# A minibinder against a putative pterin-4-alpha-carbinolamine dehydratase

The target is a putative pterin-4-alpha-carbinolamine dehydratase from Marinicella, or possibly one domain of it. The binder is a 77-residue miniprotein that sits where a helix of the target meets its strands.

Target sequence: MNNSDTLETQCQPCQGGMNALSQDQIKSYMQTINPAWQYLPEAVSIKRSFNFKNFSKTMFFVNAVAAMADQQGHHPDVEFGYNYCRVRLTTHEAKGLTTNDFICAKKVDGLV

Starting binder: RAAARFVLRLDPARGELRLEEPAREPDFAGRFSSLGPENQILMLTPFRRDGRLYFDVLYKLNGRRRRAVFRLPPDAQ

The predicted pose of the binder on its target:
């Protein structure tokens, strides 16, 4: 699989070459991930909230997200409490969303 | 509205991980962001000691694996 229009299964390095997606591309990629992901146009990011029955389950998920991010080399912003976690994805180098954000969103979807 | 409890902030320039004062009126109990493969939060392990909640944090800073323990504010259950 090359770097064409196909969504890769692994994040790619953003150094100097990755372009922010257009609004039409974002709309299209939003359909490839869980409907609970929310596009935040003002922050040019996507965000999903997850609820858990207790802190132990919450922290297990938080650590699973951290491990996935380490493996992919692409890192979300994470907020959490006793029984919830919010994951927000954006690509700072592109000042917007890239295919990496959607690859990571799909991988996060697979953790629940 | 949940009171802010902590932000874990990697500071590669100072070579440190900080637990910072909460943002005024935030809607989260904890927050962190990693900065890339050389500066990232790897694992947060909660534990209790003497009725207090702590995090044992495994992280990487400027390419080196490090560990720190932070005591959380009293209202972080």
């Amino acid at each position: 699989m090359n770097n064409s229009d196909t969504l890769e299964t692994q994040c790619q390095p953003c150094q100097g070459g990755m372009n922010a997606l257009s609004q039409d591309q974002i709309k299209s990629y939003m359909q490839t991930i869980n409907p609970a992901w929310q596009y935040l146009p003002e922050a040019v990011s996507i965000k999903r909230s997850f609820n858990f029955k207790n802190f132990s389950k919450t922290m297990f998920f938080v650590n699973a997200v951290a491990a996935m991010a380490d493996q992919q080399g692409h890192h979300p912003d994470v907020e959490f409490g006793y029984n919830y976690c919010r994951v927000r994805l954006t690509t700072h180098e592109a000042k917007g969303l890239t295919t990496n954000d959607f690859i990571c969103a799909k991988k996060v979807d697979g953790l629940v | 509205r949940a009171a802010a409890r902590f932000v874990l902030r990697l500071d590669p320039a100072r070579g440190e991980l900080r637990l910072e004062e909460p943002a005024r009126e935030p809607d989260f109990a904890g927050r962190f962001s990693s900065l890339g493969p050389e500066n990232q939060i790897l694992m947060l392990t909660p534990f209790r000691r003497d009725g207090r909640l702590y995090f044992d944090v495994l992280y990487k800073l400027n390419g080196r694996r490090r560990r720190a323990v932070f005591r959380l504010p009293p209202d972080a259950q």

The target's helix presents Phe55, Met59, Val62, Asn63 and Asp70. Beside it runs a strand from Asp77 to Phe80, flanked by loops carrying His75 and Tyr82. The binder's third strand pairs with that strand through backbone hydrogen bonds, while its fourth and fifth lie against the helix. Both chains have a Phe55.

All structures and outcomes here are computed predictions, plausible but untested by experiment. Each mutant is built on and compared with the current lead, initially the starting binder.

## The paired strand

Arg31→Trp seems to diminish predicted affinity sharply. The binder's Arg31, in the third strand, lies against the target's Glu79, where a flexible, positive side chain is a natural neighbour. Tryptophan is bulky and uncharged, which may explain why the mutant has no reliable bound structure.

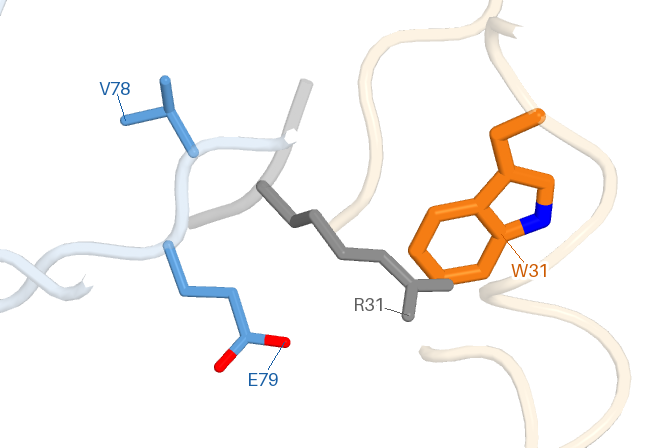
Arg31→Trp laid onto the earlier design's pose near the target's Val78 and Glu79, with the old side chain gray, the new one orange and target residues blue, as in all the close-ups. The close-ups each come from a single predicted structure, whose polar contacts are dashed; a bond that most other predictions lack is treated as absent in the text.

Should Phe32→Ile be adopted, the target is expected to be held far more weakly. The binder's Phe32 packs against the target's Val62, Val78 and Phe80, and its backbone hydrogen-bonds to Val78. Isoleucine is also hydrophobic and suits a strand, yet it yields no dependable complex, so hydrophobicity alone appears insufficient.

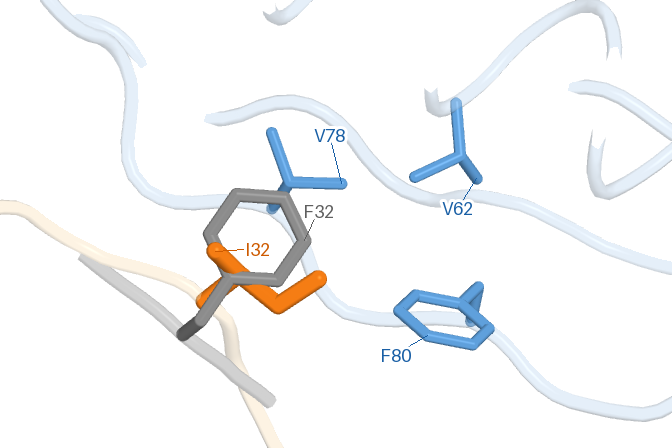
Phe32→Ile beside the target's Val62, Val78 and Phe80.

## Around the target's Asp70 and His75

The Pro37→Ser + Gln40→Gly mutant is predicted to bind less strongly than the current lead. In the binder's fourth strand, Gln40 rests on and hydrogen-bonds to the target's Asp70, whereas glycine only grazes His75. Loop position 37 makes glancing contact with either residue. The binder's Arg65 gains a salt bridge to Asp70, but its Ser33 loses a hydrogen bond to the target's Asp77, and its Leu53 leaves the target's Phe55. Either mutation could have loosened the backbone.

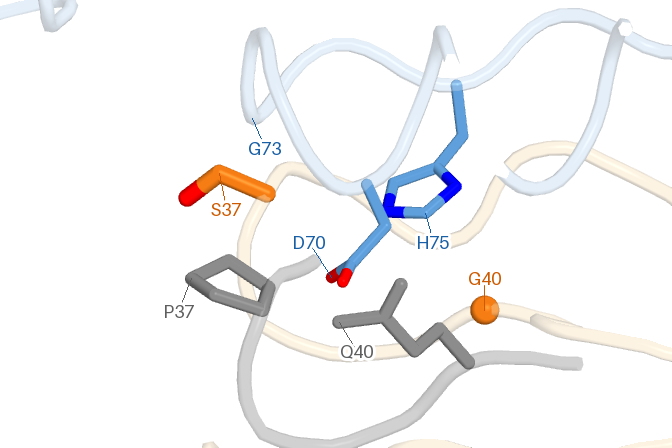
Pro37→Ser + Gln40→Gly with the target's Asp70, Gly73 and His75.

Gln40→Pro + Leu42→Pro appears to cut predicted affinity severely. Both original residues pack against the target's Asp70, and the mutant finds no convincing placement. Proline lacks a backbone NH and restricts the chain, so a pair of them probably distorts the fourth strand.

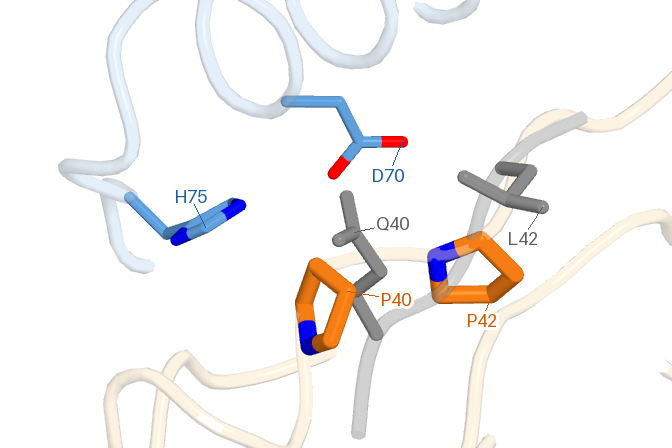
Gln40→Pro + Leu42→Pro near the target's Asp70 and His75.

## Along the paired strand and its neighbours

With Phe28→Ile, the target is predicted to be held more weakly. The binder's Phe28, in the loop before the third strand, brushes the target's Glu79, Phe80 and Tyr84, while isoleucine makes no lasting contact. The ring's reach may matter even at this light touch.

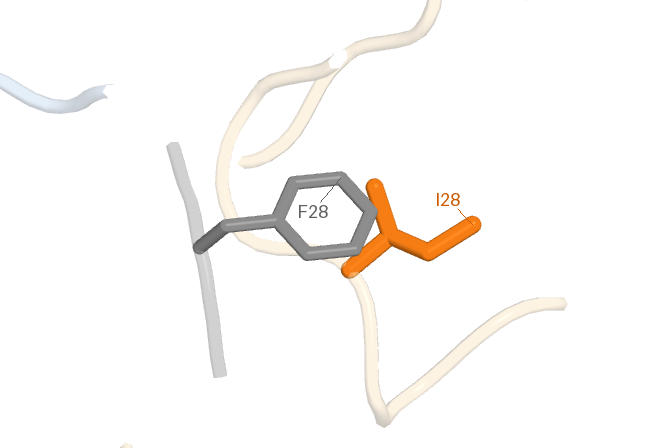
Phe28→Ile with the old binder laid onto the new pose and no target residue close enough to draw.

The Phe32→Ser + Ala76→Phe mutant is computed to bind much less strongly than the current lead. Serine removes the ring from the target's Val62, Val78 and Phe80, while phenylalanine adds bulk to a binder loop that only skims the target's Tyr82. No trustworthy complex emerges. The missing ring is the likelier cause, though the mutations are not separated.

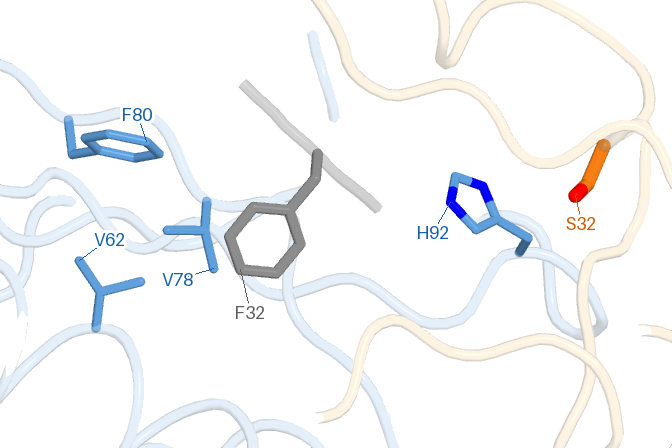
Phe32→Ser laid onto the earlier design's pose, with the target's Val62, Val78, Phe80 and His92.

## The helix face

Gln40→Arg + Pro46→Met seems to reduce predicted affinity greatly. Arginine might look a good partner for the target's Asp70, but it arrives with the loss of the binder's Pro46, which sits against the target's Phe55 and Met59. Without a reliable bound structure, neither mutation can be singled out.

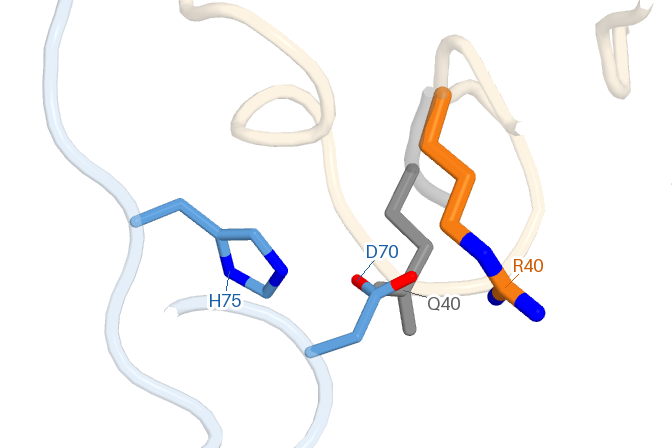
Gln40→Arg near the target's Asp70 and His75.

## The hydrophobic patch and the His75 loop

If Phe32→His is adopted, the predicted hold on the target becomes far weaker. Histidine keeps a flat ring, but a smaller and more polar one, presumably a poor match for the target's Val62, Val78 and Phe80. Its placement on the target is unresolved.

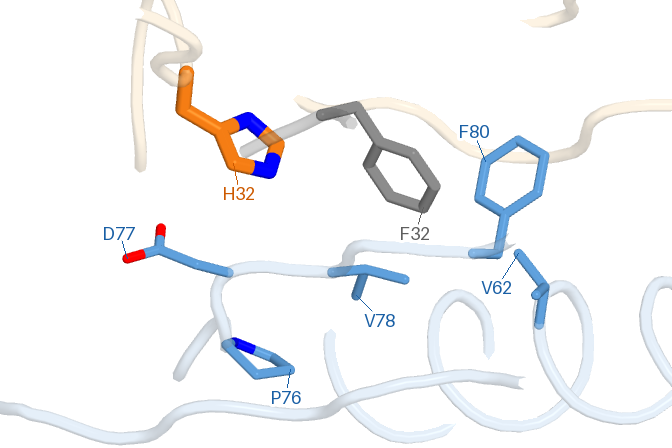
Phe32→His laid onto the earlier design's pose, with the target's Val62, Pro76, Asp77, Val78 and Phe80.

The Gly36→Glu mutant is modelled as binding far less strongly than the current lead. The binder's Gly36 only brushes the target's His75, too little to explain why no credible complex remains. The loop may need glycine's backbone freedom, or may lack room for a charged side chain.

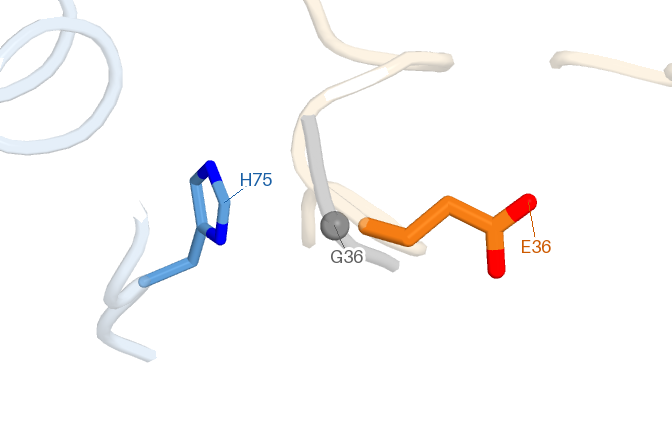
Gly36→Glu beside the target's His75.

Phe32→Met is predicted to diminish affinity steeply. Methionine is nonpolar and flexible enough to adapt to many pockets, yet the bound structure again becomes uncertain. The target's Val62, Val78 and Phe80 seem to prefer a broad, rigid surface.

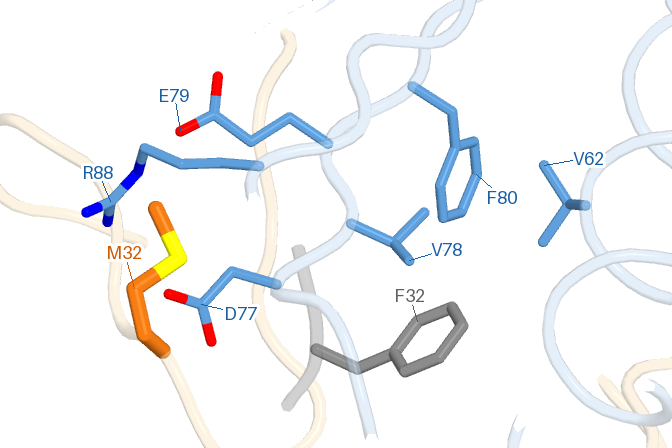
Phe32→Met laid onto the earlier design's pose, with the target's Val62, Asp77, Val78, Glu79, Phe80 and Arg88.

With Phe32→Leu, the target is expected to be held much more loosely. Leucine branches at the same carbon as phenylalanine, but is shorter and not flat. It too gives no settled complex, suggesting that it underfills the same patch.

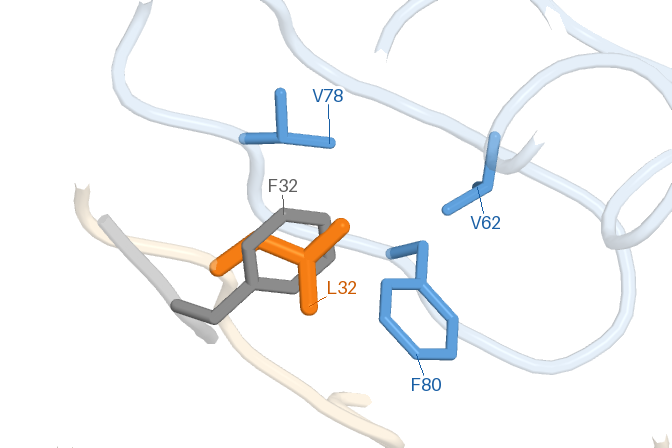
Phe32→Leu beside the target's Val62, Val78 and Phe80.

For Ser34→His + Pro37→His, predicted binding is weaker than the current lead's. The binder's His34 packs on the target's His75 as serine does, and His37 grazes it as proline does. The binder's Ala29 even gains contact with the target's Gly81, so the contacts do not explain the decline.

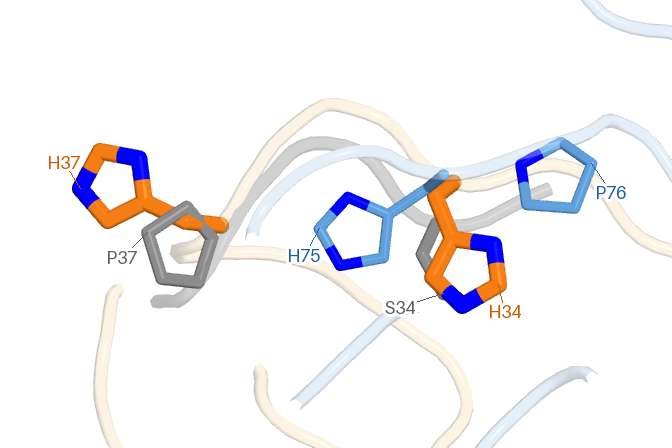
Ser34→His + Pro37→His with the target's His75 and Pro76.

## The third and fourth strands

Ala29→Arg + Gln40→Tyr seems to weaken modelled affinity substantially. The binder's Tyr40 keeps the hydrogen bond and packing with the target's Asp70 and also reaches His75. Its Arg29 forms a salt bridge with the target's Glu79, but comes near the like-charged Arg86, and Ala29's backbone hydrogen bond to the target's Phe80 is gone. Repulsion and poorer strand pairing may outweigh the new contacts, though tyrosine could share the blame.

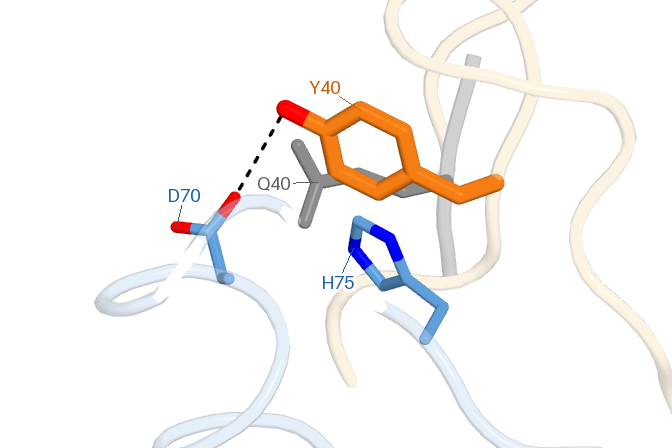
Gln40→Tyr with the target's Asp70 and His75.

Should Phe32→Gln be adopted, the computed grip on the target falls sharply. A polar amide replaces the ring among the target's nonpolar Val62, Val78 and Phe80, and no secure placement is found. Like the other replacements here, it lacks phenylalanine's large nonpolar face.

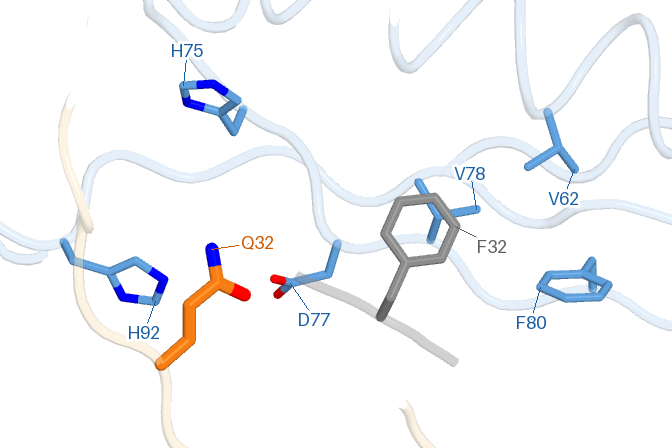
Phe32→Gln laid onto the earlier design's pose, with the target's Val62, His75, Asp77, Val78, Phe80 and His92.

The Glu16→Arg + Gln40→Ser mutant is predicted to bind more strongly than the current lead, and takes its place. Position 16, in the binder's second strand, has no persistent target contact before or after. Ser40 gives up glutamine's hydrogen bond to the target's Asp70 and packs on His75, while the binder's Lys60 gains a salt bridge to Asp70.

A shorter side chain may make room for that lysine. However, the Gly40 mutant also gains a bridge to Asp70 and fares worse, so room alone cannot be the whole explanation. The charge reversal at position 16 may contribute, and both mutations are carried forward.

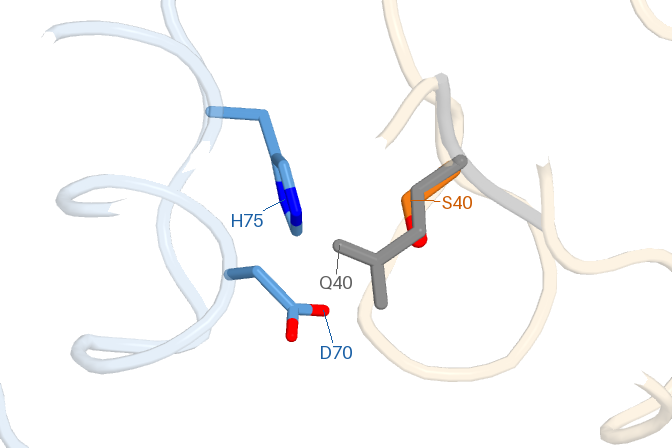
Gln40→Ser with the target's Asp70 and His75.

Ala29→Ser seems to leave predicted affinity about intact. In the current lead, the binder's Ala29 only lightly touches the target's Glu79, Phe80 and Tyr84. Serine hydrogen-bonds to Glu79 and Tyr84, but these bonds may merely replace bonds to water. Alanine stays.

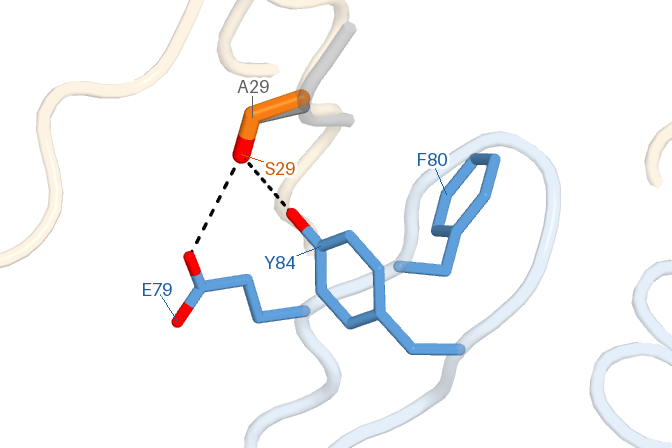
Ala29→Ser with the target's Glu79, Phe80 and Tyr84.

## An outer loop and the fifth strand

With Pro22→Arg, the target is predicted to be held more tightly, and this mutant becomes the current lead. Neither residue at this binder loop position keeps contact with the target, and the binder's Phe6 loses its packing on the target's Phe80. The contacts do not account for the gain, which may come indirectly from loop shape or charge.

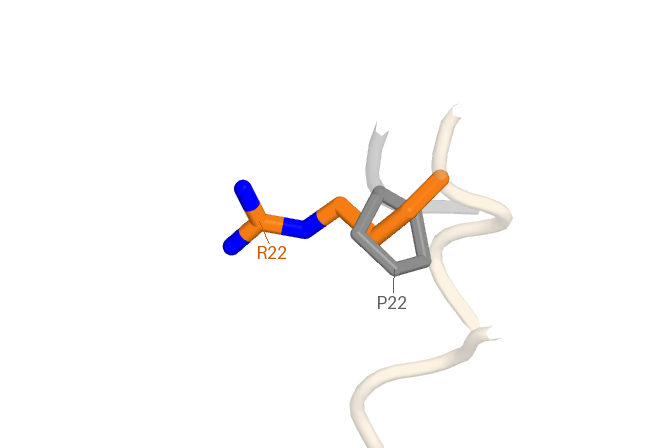
Pro22→Arg, with no target residue close enough to draw.

The binder's Phe55→Leu mutant is expected to bind less strongly than the current lead, so phenylalanine is retained. From the fifth strand, this ring packs against the target's Phe55, Met59 and Phe80. Leucine keeps none of those contacts, probably because it is too short to span the cluster.

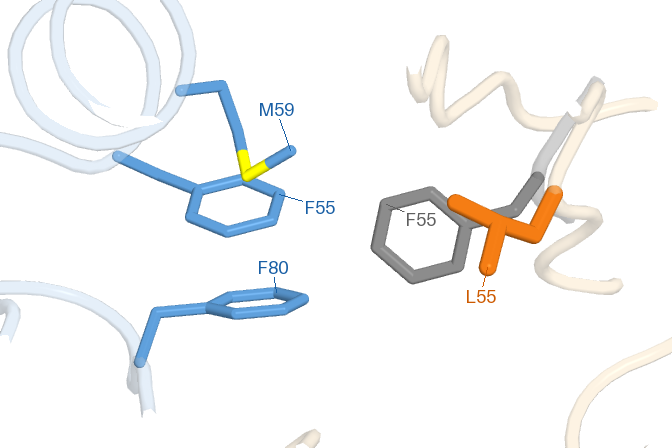
The binder's Phe55→Leu with the target's Phe55, Met59 and Phe80.

## What the target asks of a binder

The best design overall carries Glu16→Arg + Pro22→Arg + Gln40→Ser. Its predicted binding is far better than the starting binder's, and its interface is modelled with confidence.

Final binder: RAAARFVLRLDPARGRLRLEERAREPDFAGRFSSLGPENSILMLTPFRRDGRLYFDVLYKLNGRRRRAVFRLPPDAQ

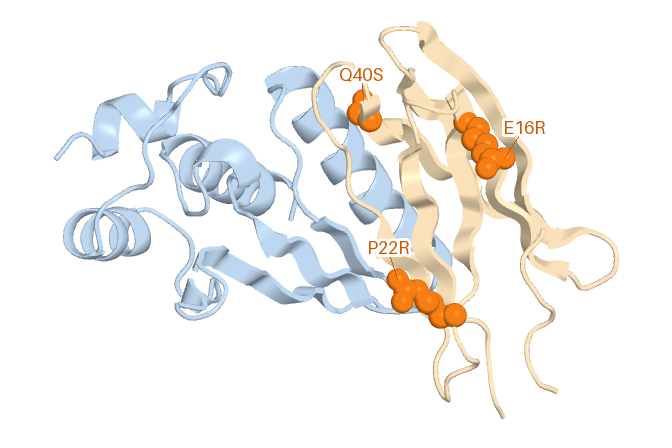
The whole final complex, with the target pale blue, the binder pale orange and the side chains that differ from the start as orange spheres.

The predictions favor a paired strand backed by aromatic packing. The binder's Gly30 and Phe32 hydrogen-bond through their backbones to the target's Phe80 and Val78, with the binder's Arg31 against the target's Glu79. Position 32 calls for phenylalanine, as every aliphatic or polar replacement tried fares far worse. Phenylalanine is also preferred at binder positions 55 and 28, and in the final complex both rings lie against the target's Phe55 and Phe80. The binder's Leu44, Pro46 and Leu53 complete this nonpolar surface.

At the polar end, the predictions favor serines at binder positions 34 and 40 against the target's His75, Ser33 bonded to its Asp77, and Lys60 paired with its Asp70, although none is tested alone. They also favor keeping Gly36 and placing arginine at 22, and perhaps at 16, away from the interface. They argue against prolines at 40 and 42 together, tryptophan at 31, and probably a positive charge near the target's Arg86. Added hydrogen bonds or salt bridges do not by themselves ensure better predicted binding.